Designing a minibinder against ribonuclease VapC

A glutamate on a loop of ribonuclease VapC, from the Terrabacteria group, presents its negative charge to a helix of an 89-residue minibinder. The surrounding site mixes other charged side chains with tyrosines and aliphatic residues. All structures and outcomes here come from computation, not measurement, and real binding may differ.

Target sequence: MKLVDANVLLYAVDRGAEHHRVAKAWLDAAIAGPETVLMPWVSLLAFVRLVTHPSVYEHPLQVGQALDVVDGWLAAAAVVAPEPDARHAARLRELLDATGRGGNLVNDAHLAALALAHRASVVTFHSDFGRFPGVTWERPD

Starting binder sequence: GLKEKLEKVKKQGKPDPKDVISFIKEAMKELRKDPEAAKEAIKYLEEYADFMERKAGEKLPALKEALKDEDVDAIDALLDKRISRLRKQ

Here is the predicted structure of the unmutated complex.
């Protein structure tokens, strides 16, 4: 299983992003492929928030357009939006204790905890998920 | 590190795009390393934004807003687009 960070979703849609072609190719292949693609709501919400933001994009999507993109992803047979289970808070505690601090790392620890629960690899361009014990991660290429 | 990369950029009359990209990539790495590294990265990115406005007249209001809010996902998106633009110079 592959668990997708928000930056992969953002770059796949944004033709102006440096990693656009790689992200789009990876995401299109993953959605059409046999392996489950986990799109957590923290990543989907970050996508909707940023792609609609006029300070981030010169030509932001309307909210309806952003949600149409999300609908298209969630309609794909390979795509699942995972939910935290009853152990999620305990996993967060273990991961954040191992790294020492919260703050900006909390969203990464949330993705890591979901990945552990599903035995998934985190797919991202920017984060070093190797800091989280037992978590595997990869960059699209 | 990050301070040294920024000082190299600031010493140049016209900043070399390769040196700016090197600074930006290091800052993006530090943003997700740990809370103290992230705080330092935000500090130096703010200093970079001020330098670009003062020296090159380039205002970066979206980046400054994202830095003030400590919105790492927004910072990453803005910096990635900036790297893409710099490579085309």
């Amino acid at each position: 299983m592959k668990l997708v960070d928000a930056n992969v979703l953002l770059y796949a849609v944004d033709r102006g992003a440096e990693h656009h072609r790689v992200a789009k190719a990876w995401l299109d292949a993953a959605i059409a492929g046999p392996e489950t693609v986990l799109m957590p709501w923290v990543s989907l919400l970050a996508f909707v928030r940023l792609v609609t933001h006029p300070s981030v994009y010169e030509h932001p999507l309307q909210v309806g357009q952003a949600l149409d993109v999300v609908d298209g992803w969630l309609a794909a047979a390979a795509v699942v939006a995972p939910e935290p289970d009853a152990r999620h808070a305990a996993r967060l505690r273990e991961l954040l204790d191992a790294t020492g601090r919260g703050g900006n790392l909390v969203n990464d620890a949330h993705l890591a905890a979901l990945a552990l629960a599903h035995r998934a690899s985190v797919v991202t361009f920017h984060s070093d998920f190797g800091r989280f014990p037992g978590v595997t991660w990869e960059r699209p290429d | 590190g990050l301070k040294e990369k920024l000082e190299k950029v600031k010493k140049q009359g016209k900043p070399d795009p390769k040196d700016v990209i090197s600074f930006i990539k290091e800052a993006m790495k530090e943003l997700r390393k740990d809370p103290e590294a992230a705080k330092e990265a935000i500090k130096y990115l703010e200093e970079y934004a001020d330098f670009m406005e003062r020296k090159a007249g380039e205002k970066l209001p979206a980046l400054k807003e994202a830095l003030k809010d400590e919105d790492v996902d927004a910072i990453d998106a803005l910096l990635d687009k900036r790297i893409s633009r710099l490579r085309k110079q």

That glutamate is the target's Glu18. Each candidate makes one edit to the best design so far and is compared with it.

1. Q: What does K29L do in the binder's helix 2? A: The candidate ranks about the same. Neither lysine nor leucine keeps steady contact with the target, so the swap probably matters little to the interface. The starting design stays in place.

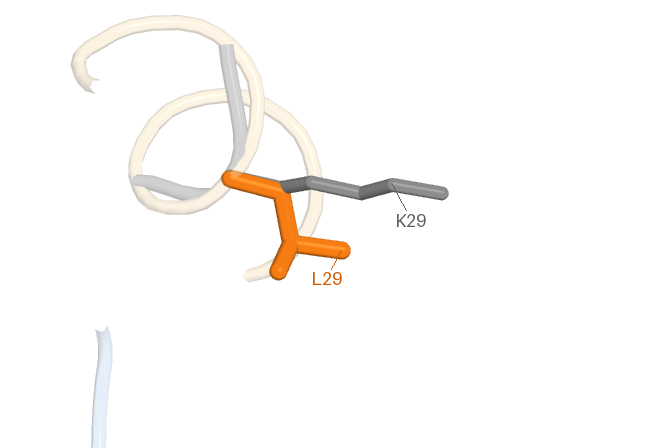
K29L, with no target residue near enough to draw; close-ups show the old side chain in gray, the new in orange and target residues in blue. The close-ups each come from a single predicted structure, whose polar contacts are dashed; the text follows the consensus of the predictions, so the two can differ.

2. Q: How does K33V, further along helix 2, fare? A: Predicted affinity is essentially unchanged, and the edit is dropped. Lys33 hydrogen-bonds to the target's Arg131 through its backbone. Val33 keeps that bond and adds one to the target's Arg101. Backbone contacts need no particular side chain, which may explain the tolerance.

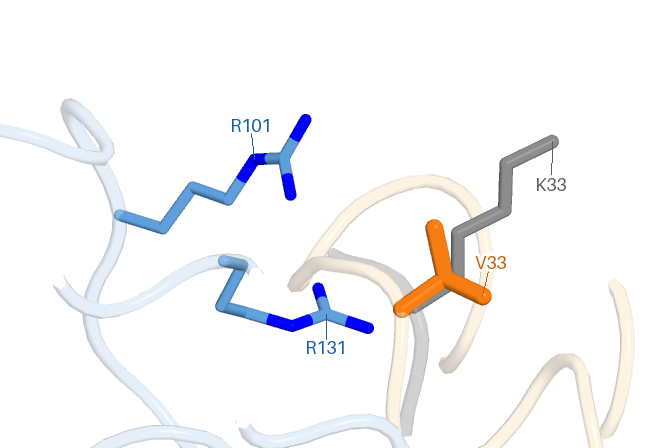
K33V beside the target's Arg101 and Arg131.

3. Q: What comes of R32K in helix 2? A: It is predicted to bind worse and is discarded. Arg32 forms a salt bridge with the target's Asp108, rests against His126 and Ser127, and hydrogen-bonds to Ser127 and, by its backbone, Arg131. With lysine, no reliable bound arrangement emerges. Charge alone seems insufficient, perhaps because arginine's longer, forked end can serve several partners at once.

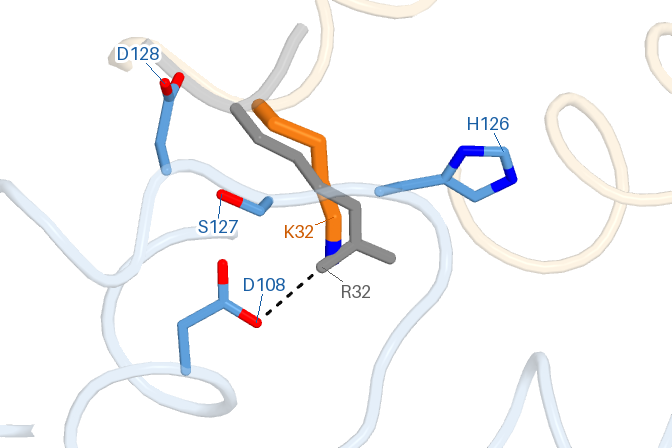
R32K with the target's Asp108, His126, Ser127 and Asp128.

4. Q: What is the effect of A77K in helix 5? A: The candidate ranks worse, so alanine stays. Ala77 only grazes the target's Val56 and Tyr57, and the lysine version cannot be placed with confidence. A long, charged side chain plausibly suits these hydrophobic neighbours poorly.

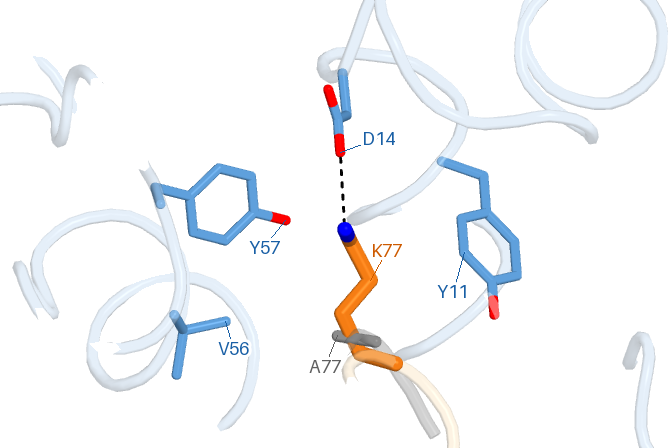
A77K with the target's Tyr11, Asp14, Val56 and Tyr57.

5. Q: And L31I, in helix 2? A: The ranking holds level, and the edit is not kept. Leu31 brushes the target's Asn104, while isoleucine has no lasting target contact. So marginal a touch appears dispensable.

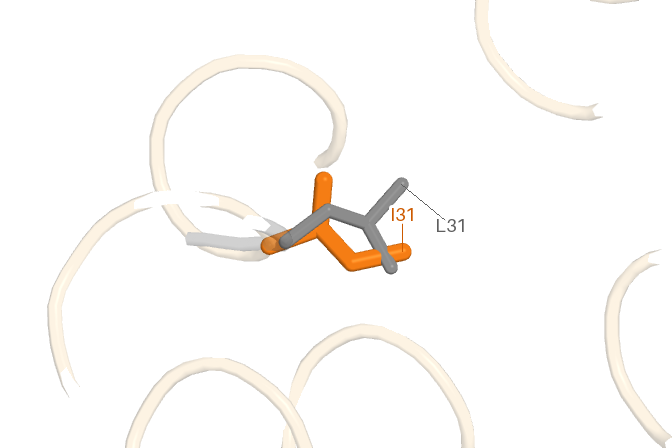
L31I, with no target residue within drawing range.

6. Q: What happens with D80S in helix 5? A: This candidate is predicted to bind better and becomes the best design so far. Asp80 lies against the target's Tyr11 and Glu18, bonding to the Glu18 backbone but bringing two negative charges together. Neutral Ser80 keeps the Tyr11 contact and that hydrogen bond, and adds a backbone-to-backbone bond with Glu18. Relief of repulsion is a likely contributor.

Elsewhere, the binder's Lys25 gains a salt bridge to Glu18, its Arg32 one to Asp5, and its Asp76 a hydrogen bond to Tyr11. Its Ser84 leaves Gly16 and Glu18, and Arg32 leaves His126.

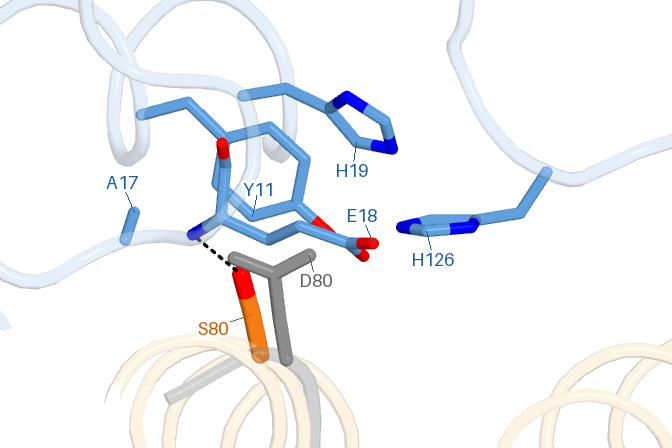
D80S among the target's Tyr11, Ala17, Glu18, His19 and His126.

7. Q: How does L31R in helix 2 compare? A: Predicted affinity is far lower, and leucine stays. Leu31 hardly reaches the target's Asn104, yet the arginine version has no dependable placement. Target contacts do not explain this. Since isoleucine is tolerated, the binder may need a hydrophobic residue here for its own fold.

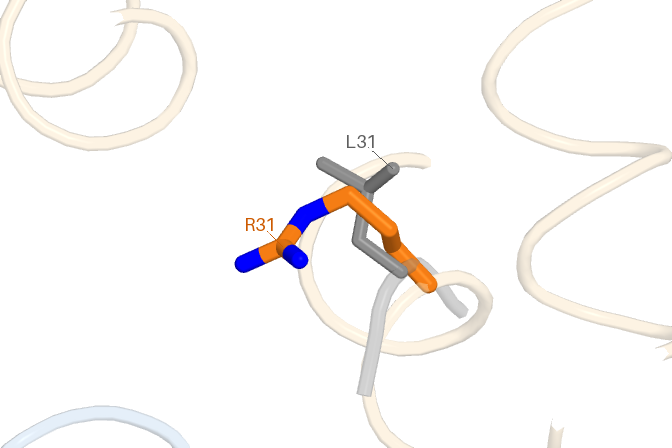
L31R overlaid on the earlier design's pose, with no target residue close enough to show.

8. Q: What follows from R87P, near the end of helix 5? A: It ranks worse and is set aside. The binder's Arg87 lies along the target's Glu18 and forms a salt bridge with it, whereas the proline version's binding position is uncertain. Proline removes the charge and tends to disrupt helices, and either could be responsible.

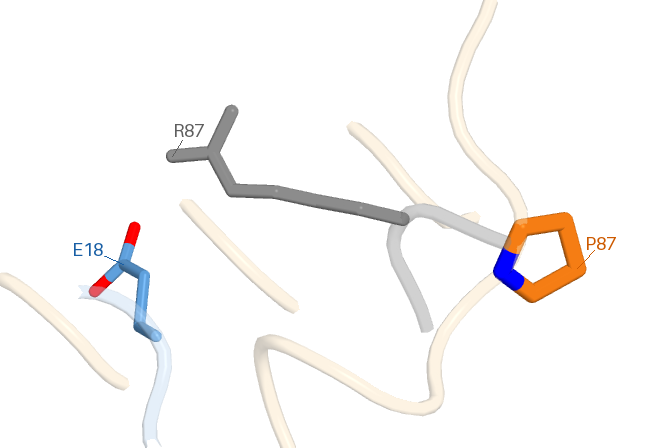
R87P overlaid on the earlier design's pose, beside the target's Glu18.

9. Q: What does K33R in helix 2 change? A: Predicted binding stays about the same, so lysine remains. In this background, both side chains merely skim the target's Leu105 and Arg131. Together with the valine result, this suggests a permissive position.

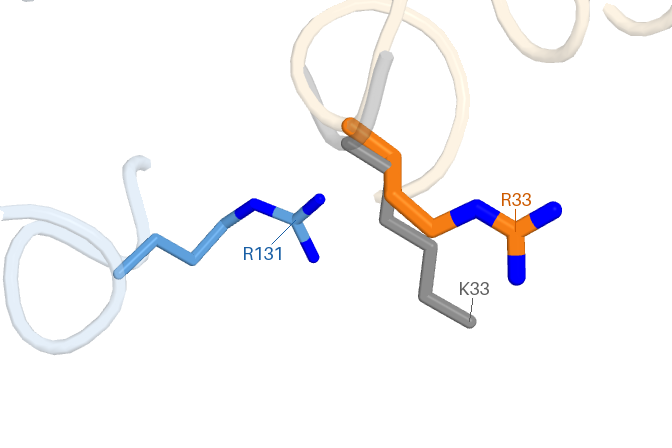
K33R next to the target's Arg131.

10. Q: Where does L78M in helix 5 leave the design? A: With lower predicted affinity, so the edit is dropped. Leucine and methionine both sit against the target's Val56. The binder's Lys81 even gains contact with Tyr57, and its Ser84 bonds to the Gly16 backbone. These contacts do not account for the decline, though flexible methionine may fit less snugly.

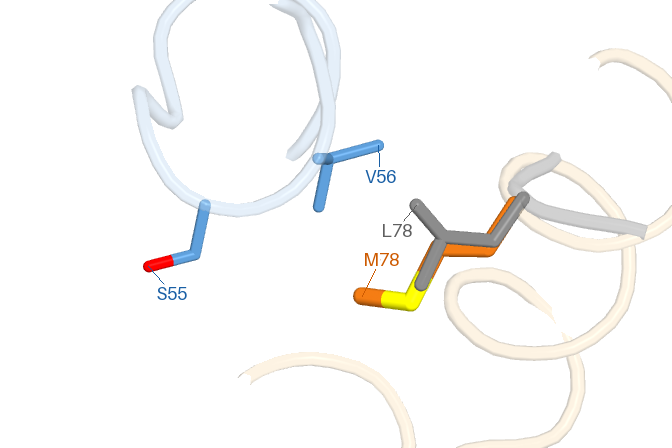
L78M by the target's Ser55 and Val56.

11. Q: How does S80F in helix 5 turn out? A: The candidate ranks far worse, and serine stays. Ser80 nestles against the target's Tyr11 and hydrogen-bonds to the Glu18 backbone. With phenylalanine, the complex is no longer confidently modelled. The ring has no hydroxyl to offer and is probably too large for this close approach.

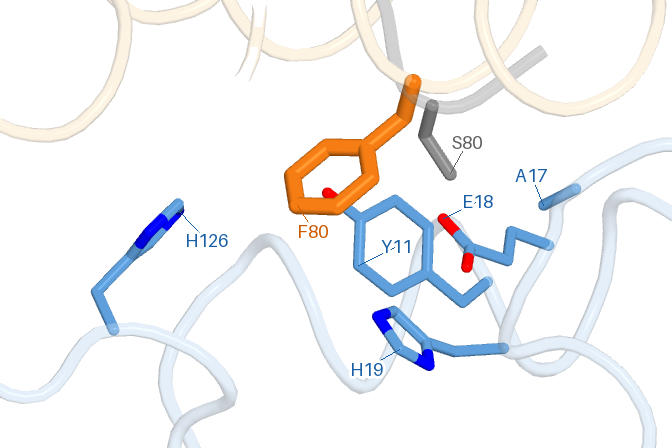
S80F among the target's Tyr11, Ala17, Glu18, His19 and His126.

12. Q: What about R32L in helix 2? A: It is predicted to bind far worse and is discarded. The binder's Arg32 now bridges the target's Asp5 and Asp108, besides bonding to Ser127 and Arg131. The leucine version finds no trustworthy position. Leucine cannot pair with acids, and with lysine also ranking worse, this spot seems to need both arginine's charge and its shape.

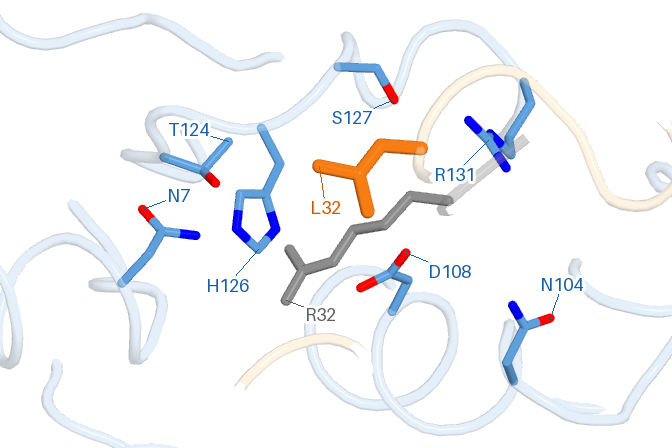
R32L with the target's Asn7, Asn104, Asp108, Thr124, His126, Ser127 and Arg131.

13. Q: What results from I83L in helix 5? A: Predicted affinity is lower, so isoleucine stays. Both residues lean on the target's Glu18, but with leucine the binder loses the Lys25 salt bridge to Glu18 and the Arg32 backbone bond to Arg131. Moving the side chain's branch point may subtly shift the fit.

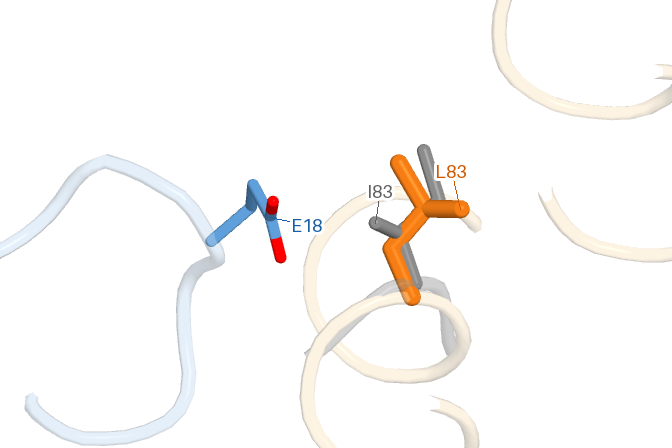
I83L against the target's Glu18.

14. Q: How does I83V do at the same position? A: It ranks about level and is not adopted. Valine preserves the contact with the target's Glu18. Like isoleucine, and unlike leucine, it branches at the beta carbon, so shape may count for more than size here.

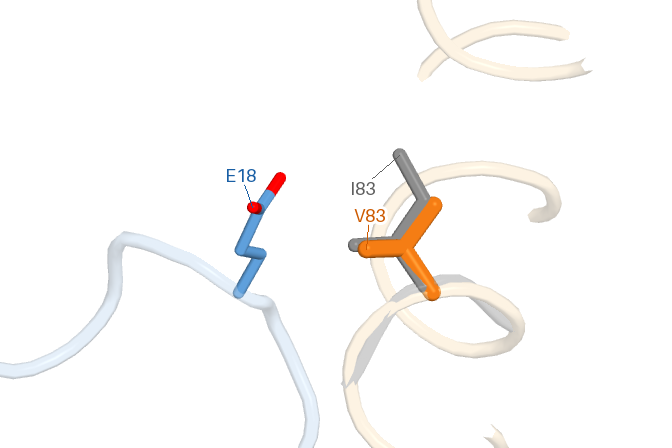
I83V against the target's Glu18.

15. Q: What is the result of K81R in helix 5? A: The candidate is predicted to bind far better and becomes the best design so far. Lys81 touches the target's Asp14, forms a salt bridge with it and hydrogen-bonds to the Val56 backbone. Arg81 gives up the Val56 bond but keeps the Asp14 contacts and spreads onto Gly16 and Tyr57, while the binder's Ala62 eases away from Ser55. Arginine's broad, flat end probably adds surface contact without sacrificing the charge pair.

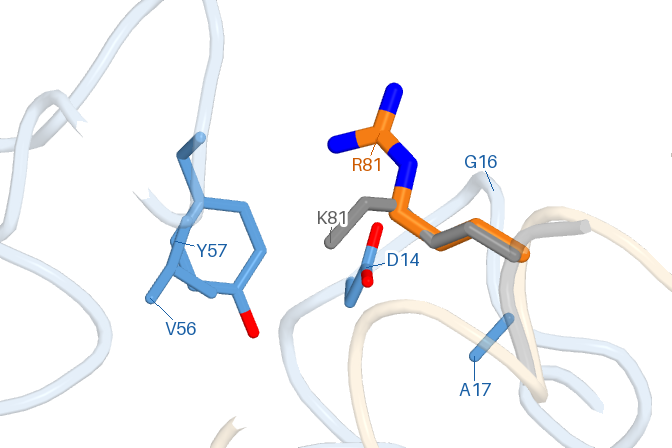
K81R with the target's Asp14, Gly16, Ala17, Val56 and Tyr57.

16. Q: What does A77V do in helix 5? A: Predicted affinity is higher, and the edit joins Ser80 and Arg81 in the best design so far. Where alanine scarcely meets the target's Val56 and Tyr57, valine presses against both and reaches Leu10. It appears to fill a hydrophobic hollow, which would also explain why lysine ranks worse here.

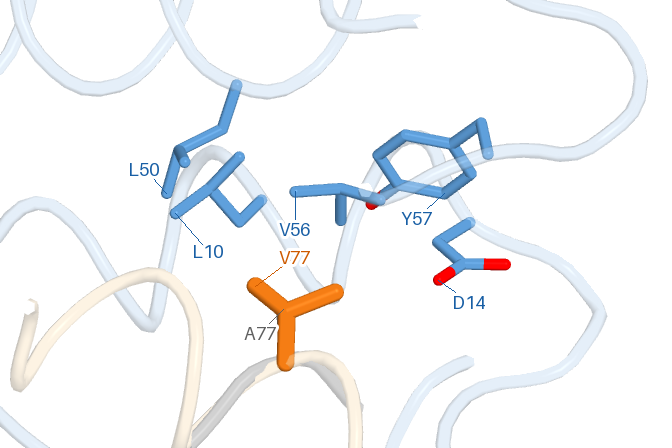
A77V with the target's Leu10, Asp14, Leu50, Val56 and Tyr57.

17. Q: How does I83L fare with Val77 and Arg81 now in the binder? A: It again ranks worse and is dropped. Leucine still touches the target's Glu18, and the binder's Lys25 again loses its salt bridge to that residue. The repeat supports the idea that leucine's shape unsettles the arrangement around Glu18.

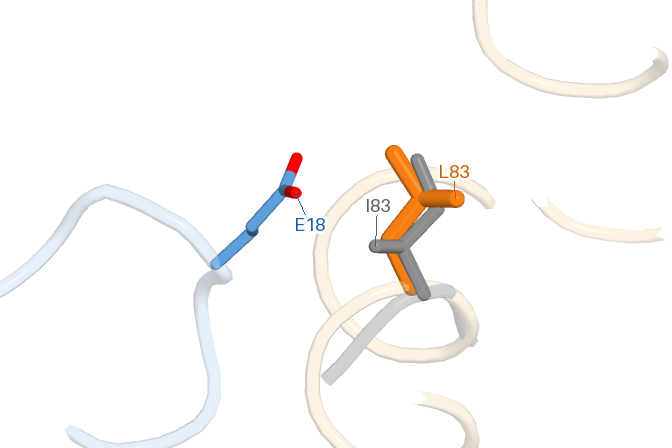
I83L beside the target's Glu18.

18. Q: What comes of A62L in helix 4? A: It is predicted to bind worse, so alanine stays. Leucine turns a faint touch on the target's Ser55 into firm contact. However, the binder's Arg32, while regaining His126, loses its bonds to Asp5, Asp108 and Ser127. The added bulk may tilt the binder, trading valuable polar contacts for a modest local gain.

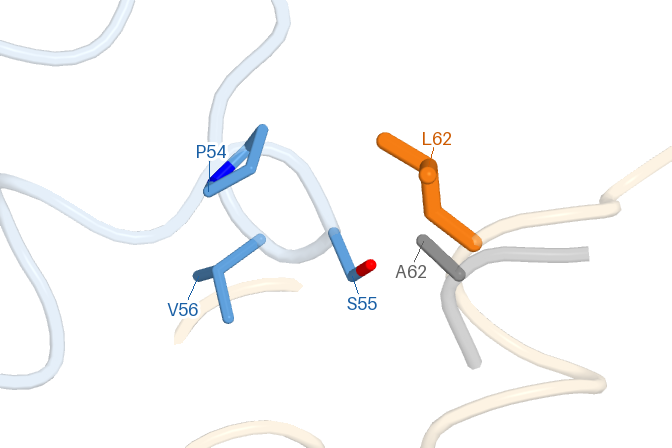
A62L near the target's Pro54, Ser55 and Val56.

The best design overall is candidate 16, carrying D80S, K81R and A77V. It ranks far better than the starting design, and its interface is predicted with confidence.

Final binder sequence: GLKEKLEKVKKQGKPDPKDVISFIKEAMKELRKDPEAAKEAIKYLEEYADFMERKAGEKLPALKEALKDEDVDAIDVLLSRRISRLRKQ

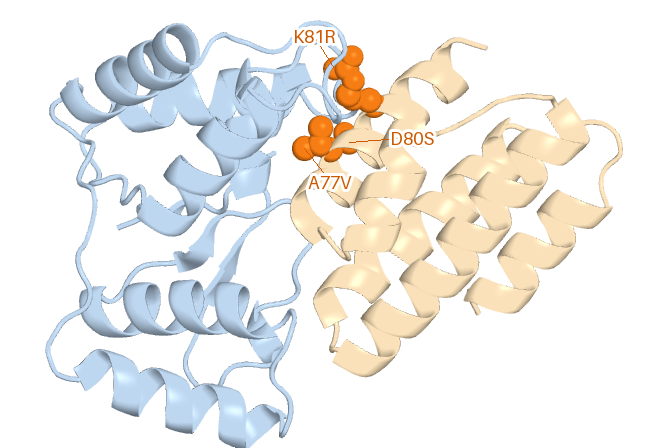
The whole final complex, with the target in pale blue, the binder in pale orange and the side chains changed by D80S, K81R and A77V as orange spheres.

What does this target want from a binder? The predictions favor arginine at binder position 32, facing the target's Asp5 and Asp108, and at 81, pairing with Asp14 and covering Tyr57. At the target's hydrophobic patch of Leu10, Val56 and Tyr57, they favor valine at 77 and leucine at 78. Around the target's Glu18, they favor small, neutral serine at 80, isoleucine or valine at 83, and keeping Arg87. The binder's Lys25 also pairs with Glu18, its Asp71 with Arg49 and its Glu36 with Arg101, though none of these is varied.

Binder positions 29 and 33 tolerate the edits tried. The predictions argue against lysine or leucine at 32, a positive charge at 31 or 77, an acid or a large ring at 80, methionine at 78, leucine at 83, proline at 87 and added bulk at 62.